# A nanobody against a Sphingobacterium lipocalin-like protein

The binder covers a patch of strands and adjoining loops on a lipocalin-like domain-containing protein from Sphingobacterium. This surface mixes acidic and basic side chains with leucines and aromatic rings.

Target sequence: MKKAVYIMIIFVGFILSGCNKDEASKPIFEFSKDNIKQTGWKGTLRVNFKDETNEKEISLLFLDDKVGRYEYEKTQTGGFDYDVEGKLLRIWGLQSNKLEGDWMVVEFAENKLILKDELYSEQYNKTLELTRDY

Starting nanobody (VHH): QVQLVESGGGLVQAGGSLRLSCAASGFTLSTYKARWYRQAPGKEREWVAAIYPSGRSTYYADSVKGRFTISRDNAKNTVYLQMNSLKPEDTAVYYCNVYRYRADGLPLEYWGQGTQVTVSA

This is the structural model for those sequences.
Amino acid sequence: MKKAVYIMIIFVGFILSGCNKDEASKPIFEFSKDNIKQTGWKGTLRVNFKDETNEKEISLLFLDDKVGRYEYEKTQTGGFDYDVEGKLLRIWGLQSNKLEGDWMVVEFAENKLILKDELYSEQYNKTLELTRDY
Amino acid sequence: QVQLVESGGGLVQAGGSLRLSCAASGFTLSTYKARWYRQAPGKEREWVAAIYPSGRSTYYADSVKGRFTISRDNAKNTVYLQMNSLKPEDTAVYYCNVYRYRADGLPLEYWGQGTQVTVSA
Repeated sequence: MKKAVYIMIIFVGFILSGCNKDEASKPIFEFSKDNIKQTGWKGTLRVNFKDETNEKEISLLFLDDKVGRYEYEKTQTGGFDYDVEGKLLRIWGLQSNKLEGDWMVVEFAENKLILKDELYSEQYNKTLELTRDY
Repeated sequence: QVQLVESGGGLVQAGGSLRLSCAASGFTLSTYKARWYRQAPGKEREWVAAIYPSGRSTYYADSVKGRFTISRDNAKNTVYLQMNSLKPEDTAVYYCNVYRYRADGLPLEYWGQGTQVTVSA
């Protein structure tokens, strides 16, 4: 199973380690401004609200270390401000309120980024499930 | 000293309105999510509304949607709950709560002491 989940760890480079464990110890795989600026991601924004789940397509482009752009359902686009604090991606400064949040990094791998923002409980939260686009 | 102080509760007739305030001192609210909860006698505390730091993203429990409006004024370090068309079922102690995640992923959270809202028939 781990090849499908952490192939990047194996090829991190590869180089020497020939690696692959589920530890978040290597700097090149750590979530940071340096590792996400000038990258693009696509996937879904899921909003769970009690017994209702709403999923929408979304793309994110991190332009530099402070701003990015989003495309929502391939029709709504806009900018956002962001900052990274440890395992948190803070997003604000946008007209759409669904992307705003303090997004906790749940999983970060070569081509996968899962972020979760809890509104009030496990029944009231938002999840970004993203795949690297470039 | 870190404090959240709610105010604006009281007795009001059904159909009336109240505005609750939650003022923070000793820390700055601008990066915190804010929430209102309420607890009626003999019942579990229930979530009422939430607002994100920008003030633009708001969420409401179904029981208050359309009647209550949460807002914030970051310059005044205060969160509000405007309650309109009040019903006897809204009678409860209302609590202000603010929180954010720290960089290590653990929550940082504060609660106020609560303010009583009583809606008479």

All structures and binding effects here are computed estimates that still await testing by experiment. Residues are numbered sequentially along each chain, without an antibody numbering scheme. Each mutant is built on, and compared with, the best binder so far, called the working design.

## The CDRs and the acidic surface

When Lys33→Tyr + Tyr59→Val is assessed, the mutant is predicted to bind far less strongly than the working design. In CDR1, Lys33 forms a salt bridge with target Asp117 and hydrogen-bonds to the target's Glu118 backbone, while Tyr59 in CDR2 rests against target Leu119. The mutant has no reliable placement, and either the lost charge or the lost ring could be responsible.

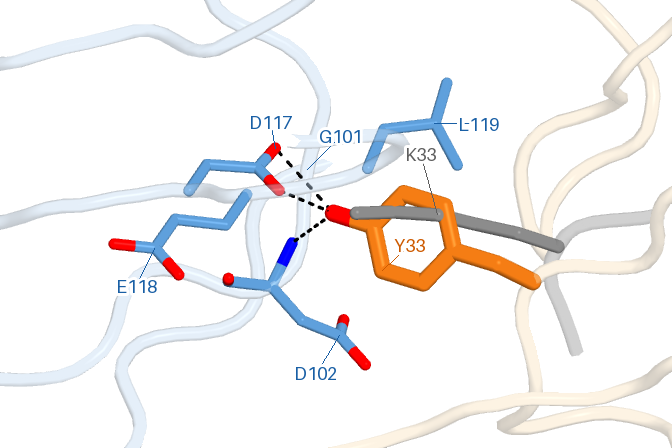
Lys33→Tyr near target Asp117, Glu118 and Leu119, with the old side chain gray, the new one orange and target residues blue. The close-ups each come from a single predicted structure, whose polar contacts are dashed; only those that persist from model to model count as bonds in the text.

Following Ser54→Gly + Arg100→Asn, the binder is expected to hold the target much less tightly. Ser54 in CDR2 hydrogen-bonds to target Glu100, and Arg100 in CDR3 pairs with target Glu85. The mutations remove a hydroxyl and a positive charge that suit these carboxylates, and no dependable complex emerges.

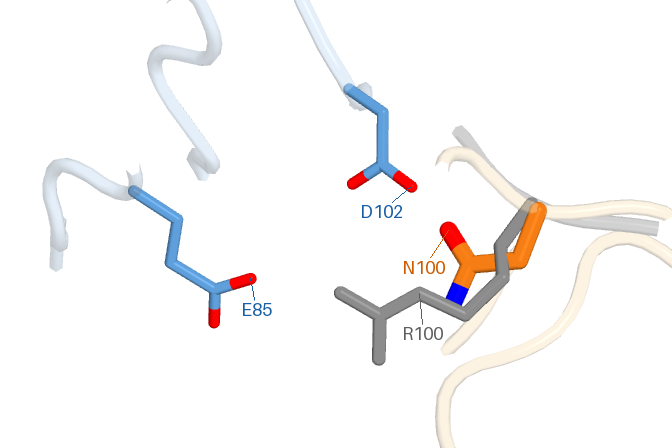
Arg100→Asn, overlaid on the earlier pose, with target Glu85 and Asp102.

Predicted binding under Gly105→Glu is severely impaired. This CDR3 glycine only grazes target Met104, so lost contacts hardly explain the mutant's uncertain placement. The loop may need glycine's flexibility or small size.

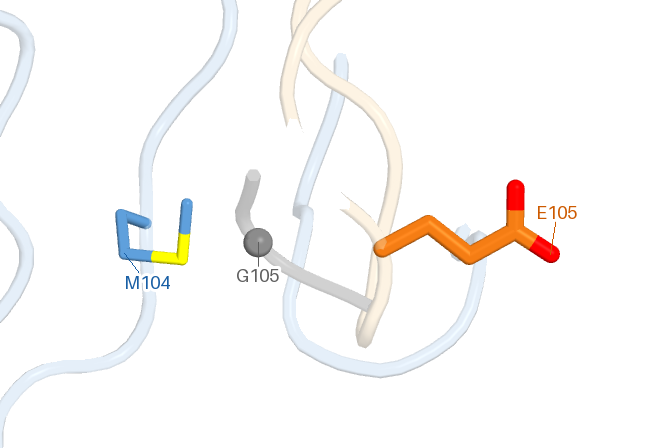
Gly105→Glu, overlaid on the earlier pose, beside target Met104.

Arg56→Asn + Tyr101→Asn leaves a far weaker predicted binder, with no clear docking position. Arg56 in CDR2 hydrogen-bonds to the target's Leu94 backbone. Tyr101 in CDR3 lies against target Leu88 and Met104 and hydrogen-bonds to target Glu118, a largely nonpolar setting that asparagine probably fills poorly.

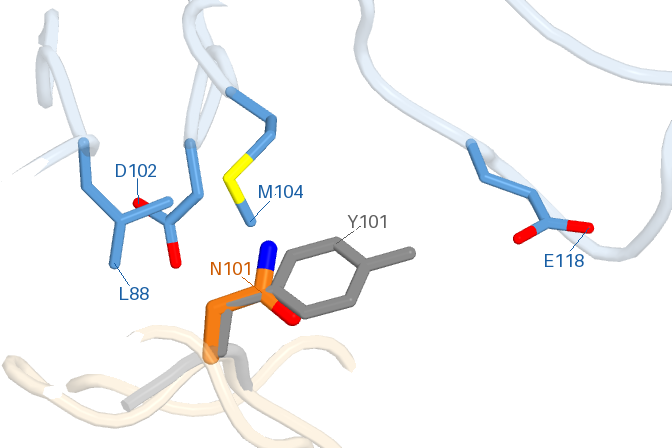
Tyr101→Asn, overlaid on the earlier pose, among target Leu88, Met104 and Glu118.

Tyr52→Gln + Tyr59→Ile may render the binder much less potent, according to the prediction. Tyr52 in CDR2 nestles among target Glu100, Gly101, Asp117 and Leu119, hydrogen-bonding to target Asp117 and Lys126. Glutamine lacks its flat ring, and isoleucine removes the ring that meets target Leu119 from position 59. The mutant cannot be placed with confidence.

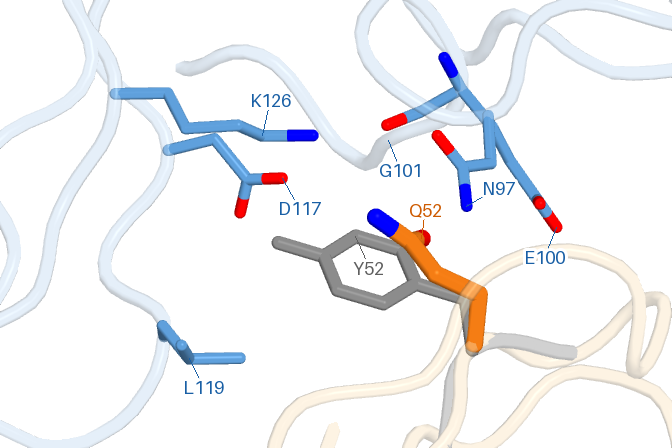
Tyr52→Gln, overlaid on the earlier pose, with target Glu100, Asp117, Leu119 and Lys126.

## CDR2 and CDR3 around the rim

The Pro53→Tyr + Ala103→Tyr mutant is computed to bind far less strongly than the working design. Pro53 in CDR2 just brushes target Glu100, while Ala103 in CDR3 sits against target Glu85 and makes a main-chain hydrogen bond with target Lys87. Bulky rings could crowd either spot, but the resulting pose is too uncertain to tell.

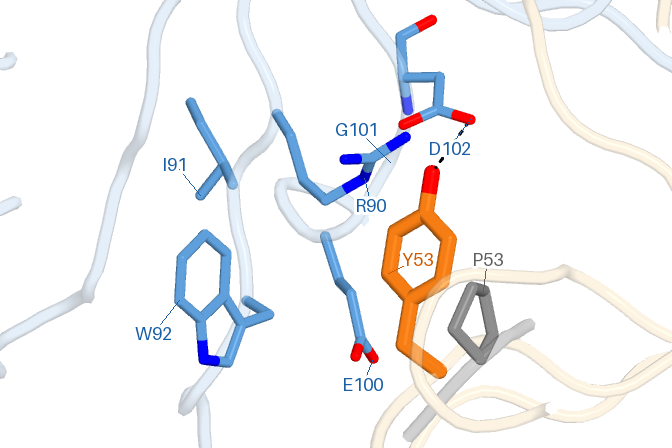
Pro53→Tyr near target Arg90, Trp92, Glu100 and Asp102.

After Ser57→Tyr + Tyr99→Phe, modelled binding is much looser. Ser57 in CDR2 hydrogen-bonds to target Glu100 and the target's Asn97 backbone, and Tyr99 in CDR3 to the backbone of target Glu118 and Leu119. Tyrosine may be too large at 57, and phenylalanine has no hydroxyl to offer at 99. No trustworthy arrangement is found.

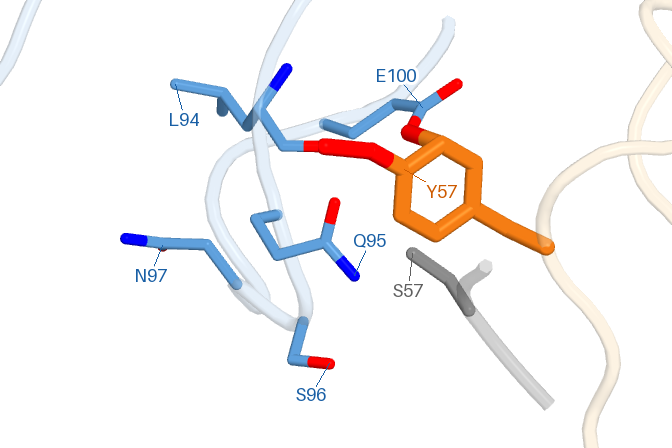
Ser57→Tyr beside target Asn97 and Glu100.

Binding under Tyr52→Phe + Ala103→Tyr is predicted to be badly impaired, and the complex is ill-defined. Phenylalanine keeps the ring at 52 but cannot hydrogen-bond to target Asp117 and Lys126. Because the bulky Tyr103 also arrives, where alanine meets target Glu85, the hydroxyl's own worth stays unknown.

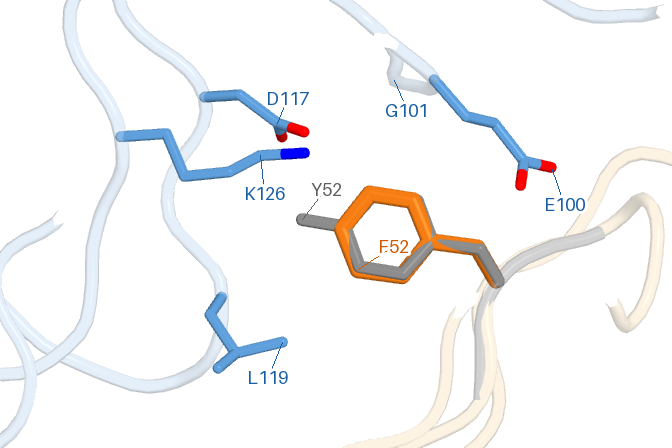
Tyr52→Phe, overlaid on the earlier pose, with target Asp117, Leu119 and Lys126.

Pro53→Ser + Tyr99→Phe leaves a stronger predicted binder, which becomes the working design. Where proline offers little, Ser53 hydrogen-bonds to target Arg90 and Asp102, reaching the latter through its backbone too. Phe99 gives up the tyrosine's hydrogen bonds and has no steady partner.

The pose shifts, bringing binder Tyr52 against target Asp102 and binder Ser54 against target Trp92. Binder Trp47 leaves target Phe49, and hydrogen bonds from the binder's Ser54 backbone and Arg56 disappear. Serine's new bonds plausibly explain the gain, although neither mutation is tested alone.

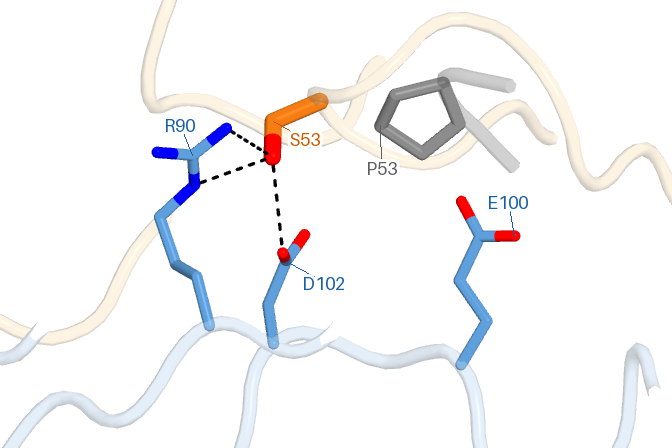
Pro53→Ser with target Arg90, Glu100 and Asp102.

Tyr101→Met is expected to make the binder less potent than this working design. The tyrosine now leans on target Met104, whereas methionine meets target Trp92 and Glu100 in a different pose. The ring may help hold CDR3 in place.

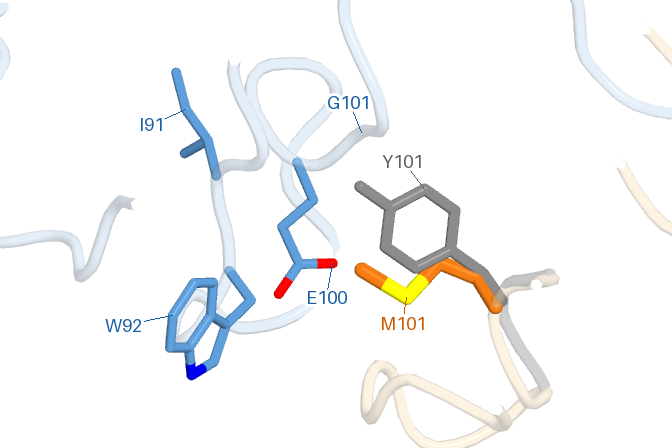
Tyr101→Met near target Trp92 and Glu100, with the old binder overlaid on the new pose.

The Arg56→Val mutant is predicted to bind more strongly and is carried forward as the working design. Arg56 by now only skims target Leu94, Gln95 and Glu100. Valine settles against target Glu100, and binder Lys33 gains contact with target Asp102. A compact side chain seems more useful here than a long, flexible one without a firm partner.

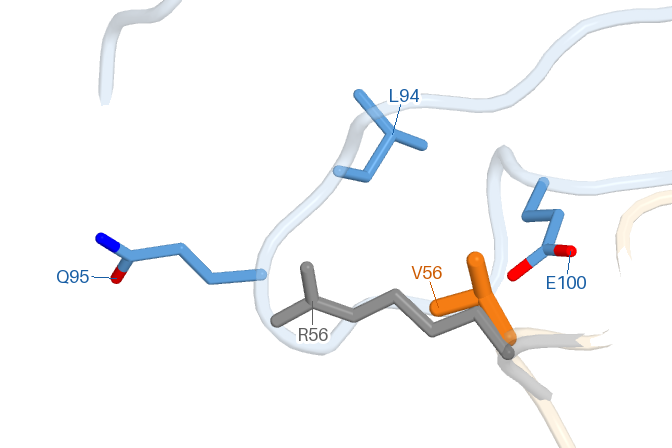
Arg56→Val with target Leu94, Gln95 and Glu100.

## The central pocket and its CDR3 flank

Following Lys33→Met, the binder is modelled to grip the target far less tightly. Methionine touches target Leu119 but loses lysine's salt bridge to target Asp117, its bond to the target's Glu118 backbone and its contact with target Asp102. The pose shifts, parting binder Thr31, Tyr59 and Ala103 from target Arg90, Tyr124 and Glu85, respectively. Since the two side chains are similar in length, the charged amine probably matters.

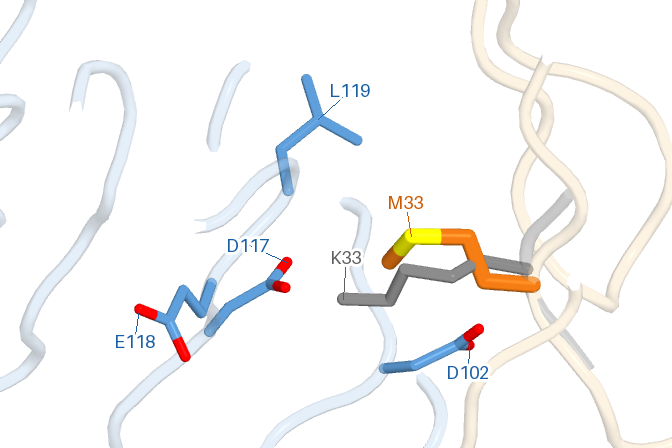
Lys33→Met among target Asp102, Asp117, Glu118 and Leu119.

Computed binding under Tyr52→Trp + Ser57→Met is greatly impaired, with no credible docked structure. Tryptophan is wider than Tyr52 and lacks the hydroxyl that links target Asp117 and Lys126. Methionine cannot replace the hydrogen bond from Ser57 to target Glu100. Either change could be the cause.

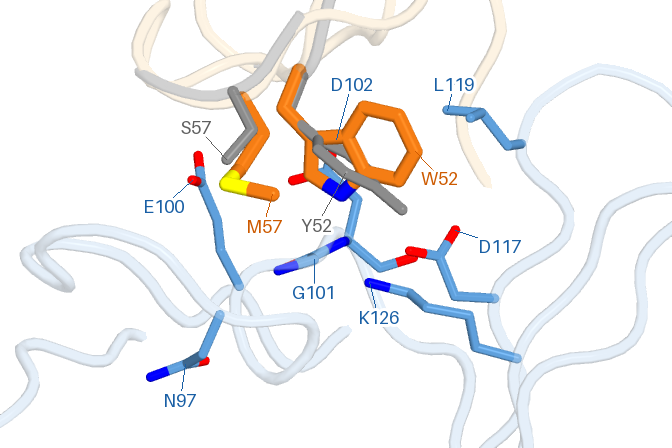
Tyr52→Trp + Ser57→Met, overlaid on the earlier pose, with target Glu100, Asp117 and Lys126.

Lys33→Arg + Tyr59→Arg gives a much weaker predicted binder. Arg33 keeps the salt bridge to target Asp117 and adds contact with target Leu119, while Arg59 trades target Leu119 and Tyr124 for a salt bridge to target Glu100. In the shifted pose, binder Phe99 and Tyr101 reach target Glu118, but binder Thr31, Ala50 and Tyr52 lose their links to target Arg90, Leu119 and Lys126, respectively. The extra charge pairing apparently fails to repay the disturbed fit.

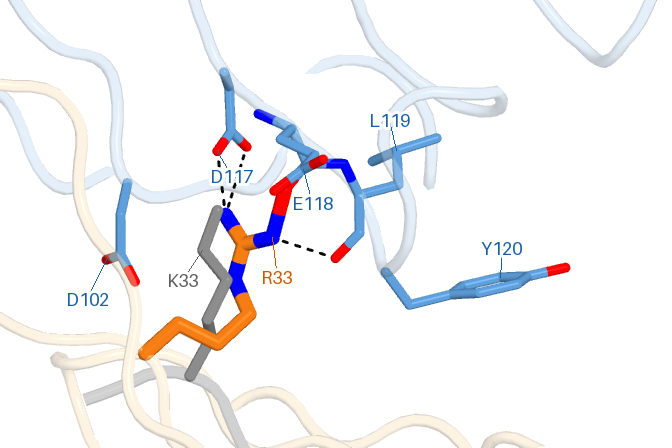
Lys33→Arg with target Asp102, Asp117, Glu118 and Leu119.

Arg35→Thr + Tyr101→Val may lower potency, as modelled. Arg35 in CDR1 hydrogen-bonds to the target's Leu119 backbone and lies along target Tyr120. The mutant docks differently, with Thr35 against target Leu88 and Val101 against target Trp92 and Glu100 instead of Met104. This echoes methionine at 101, though the shorter side chain at 35 may contribute.

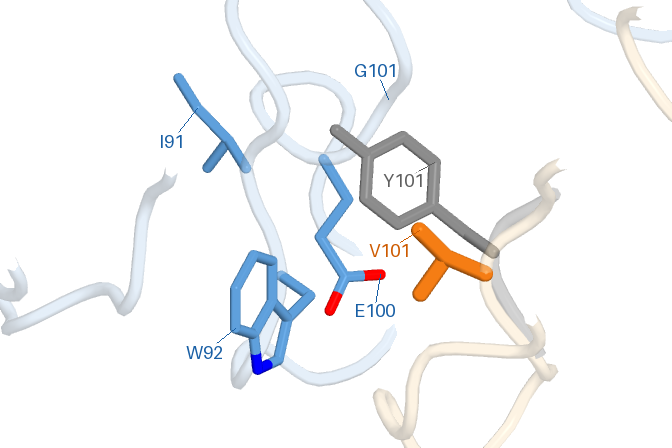
Tyr101→Val near target Trp92 and Glu100, with the old binder overlaid on the new pose.

The Gly105→Leu mutant is expected to bind far less strongly. Glycine makes only glancing contact with target Lys87 and Met104, yet leucine leaves the binder's position unresolved. With nonpolar and acidic replacements faring alike, limited room or backbone geometry is a likelier reason than charge.

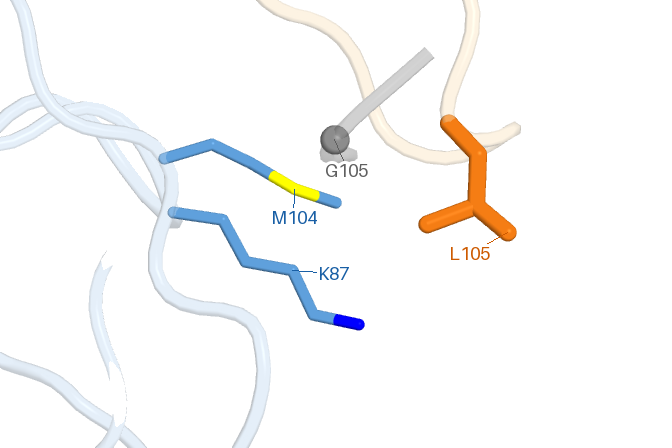
Gly105→Leu, overlaid on the earlier pose, beside target Lys87 and Met104.

Following Tyr52→Gly, predicted binding is much less tight. The tyrosine's packing and its hydrogen bonds to target Asp117 and Lys126 give way to a faint touch on target Asp102. Binder Lys33, Ala50 and Tyr59 also lose contact with target Asp102, Leu119 and Tyr124, respectively, suggesting that Tyr52 supports its neighbours.

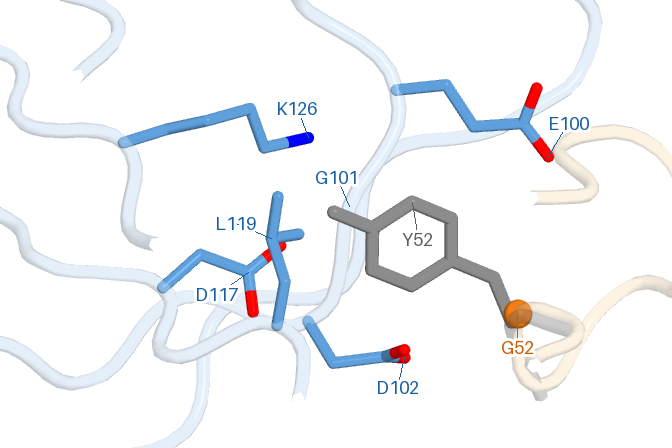
Tyr52→Gly among target Glu100, Asp102, Asp117, Leu119 and Lys126.

## The whole interface

The best design overall carries Pro53→Ser + Arg56→Val + Tyr99→Phe. It is predicted to bind far better than the starting nanobody, with moderate confidence in the modelled interface.

Final sequence: QVQLVESGGGLVQAGGSLRLSCAASGFTLSTYKARWYRQAPGKEREWVAAIYSSGVSTYYADSVKGRFTISRDNAKNTVYLQMNSLKPEDTAVYYCNVFRYRADGLPLEYWGQGTQVTVSA

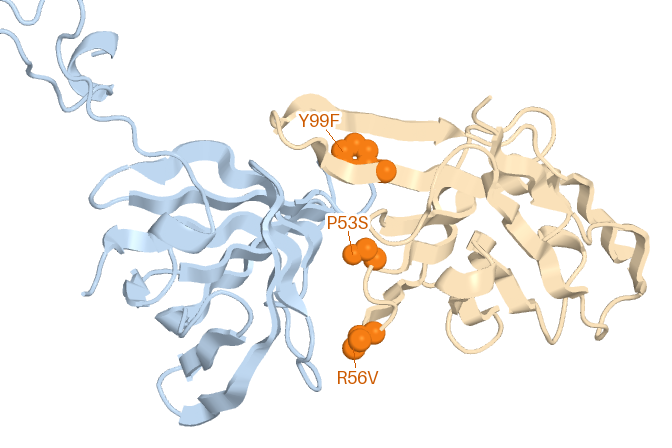
The final complex, with the target pale blue, the binder pale orange and side chains that differ from the start as orange spheres.

## What this target wants

The predictions favor a binder anchored by lysine at 33 and tyrosine at 52, which together engage target Asp117, with the tyrosine also reaching target Lys126. Around this core they favor small hydrogen-bonding side chains at 53, 54 and 57, facing target Arg90, Asp102 and Glu100, a compact valine at 56, and tyrosine at 101 against target Met104.

The preferred design also keeps binder Arg35, Trp47, Ala50 and Tyr59 around target Leu119 and Tyr120, and binder Arg100 and Ala103 at target Glu85. None of these, nor any of the serines, is tested alone, so their individual importance is less certain. Position 99 can do without its hydroxyl, at least alongside Ser53.

The predictions argue against neutralizing 33, removing the ring at 52 or 101, and replacing the glycine at 105. On the weaker evidence of paired mutations, they also discourage bulky residues at 53, 57 and 103, and salt bridges gained at the expense of the surrounding fit.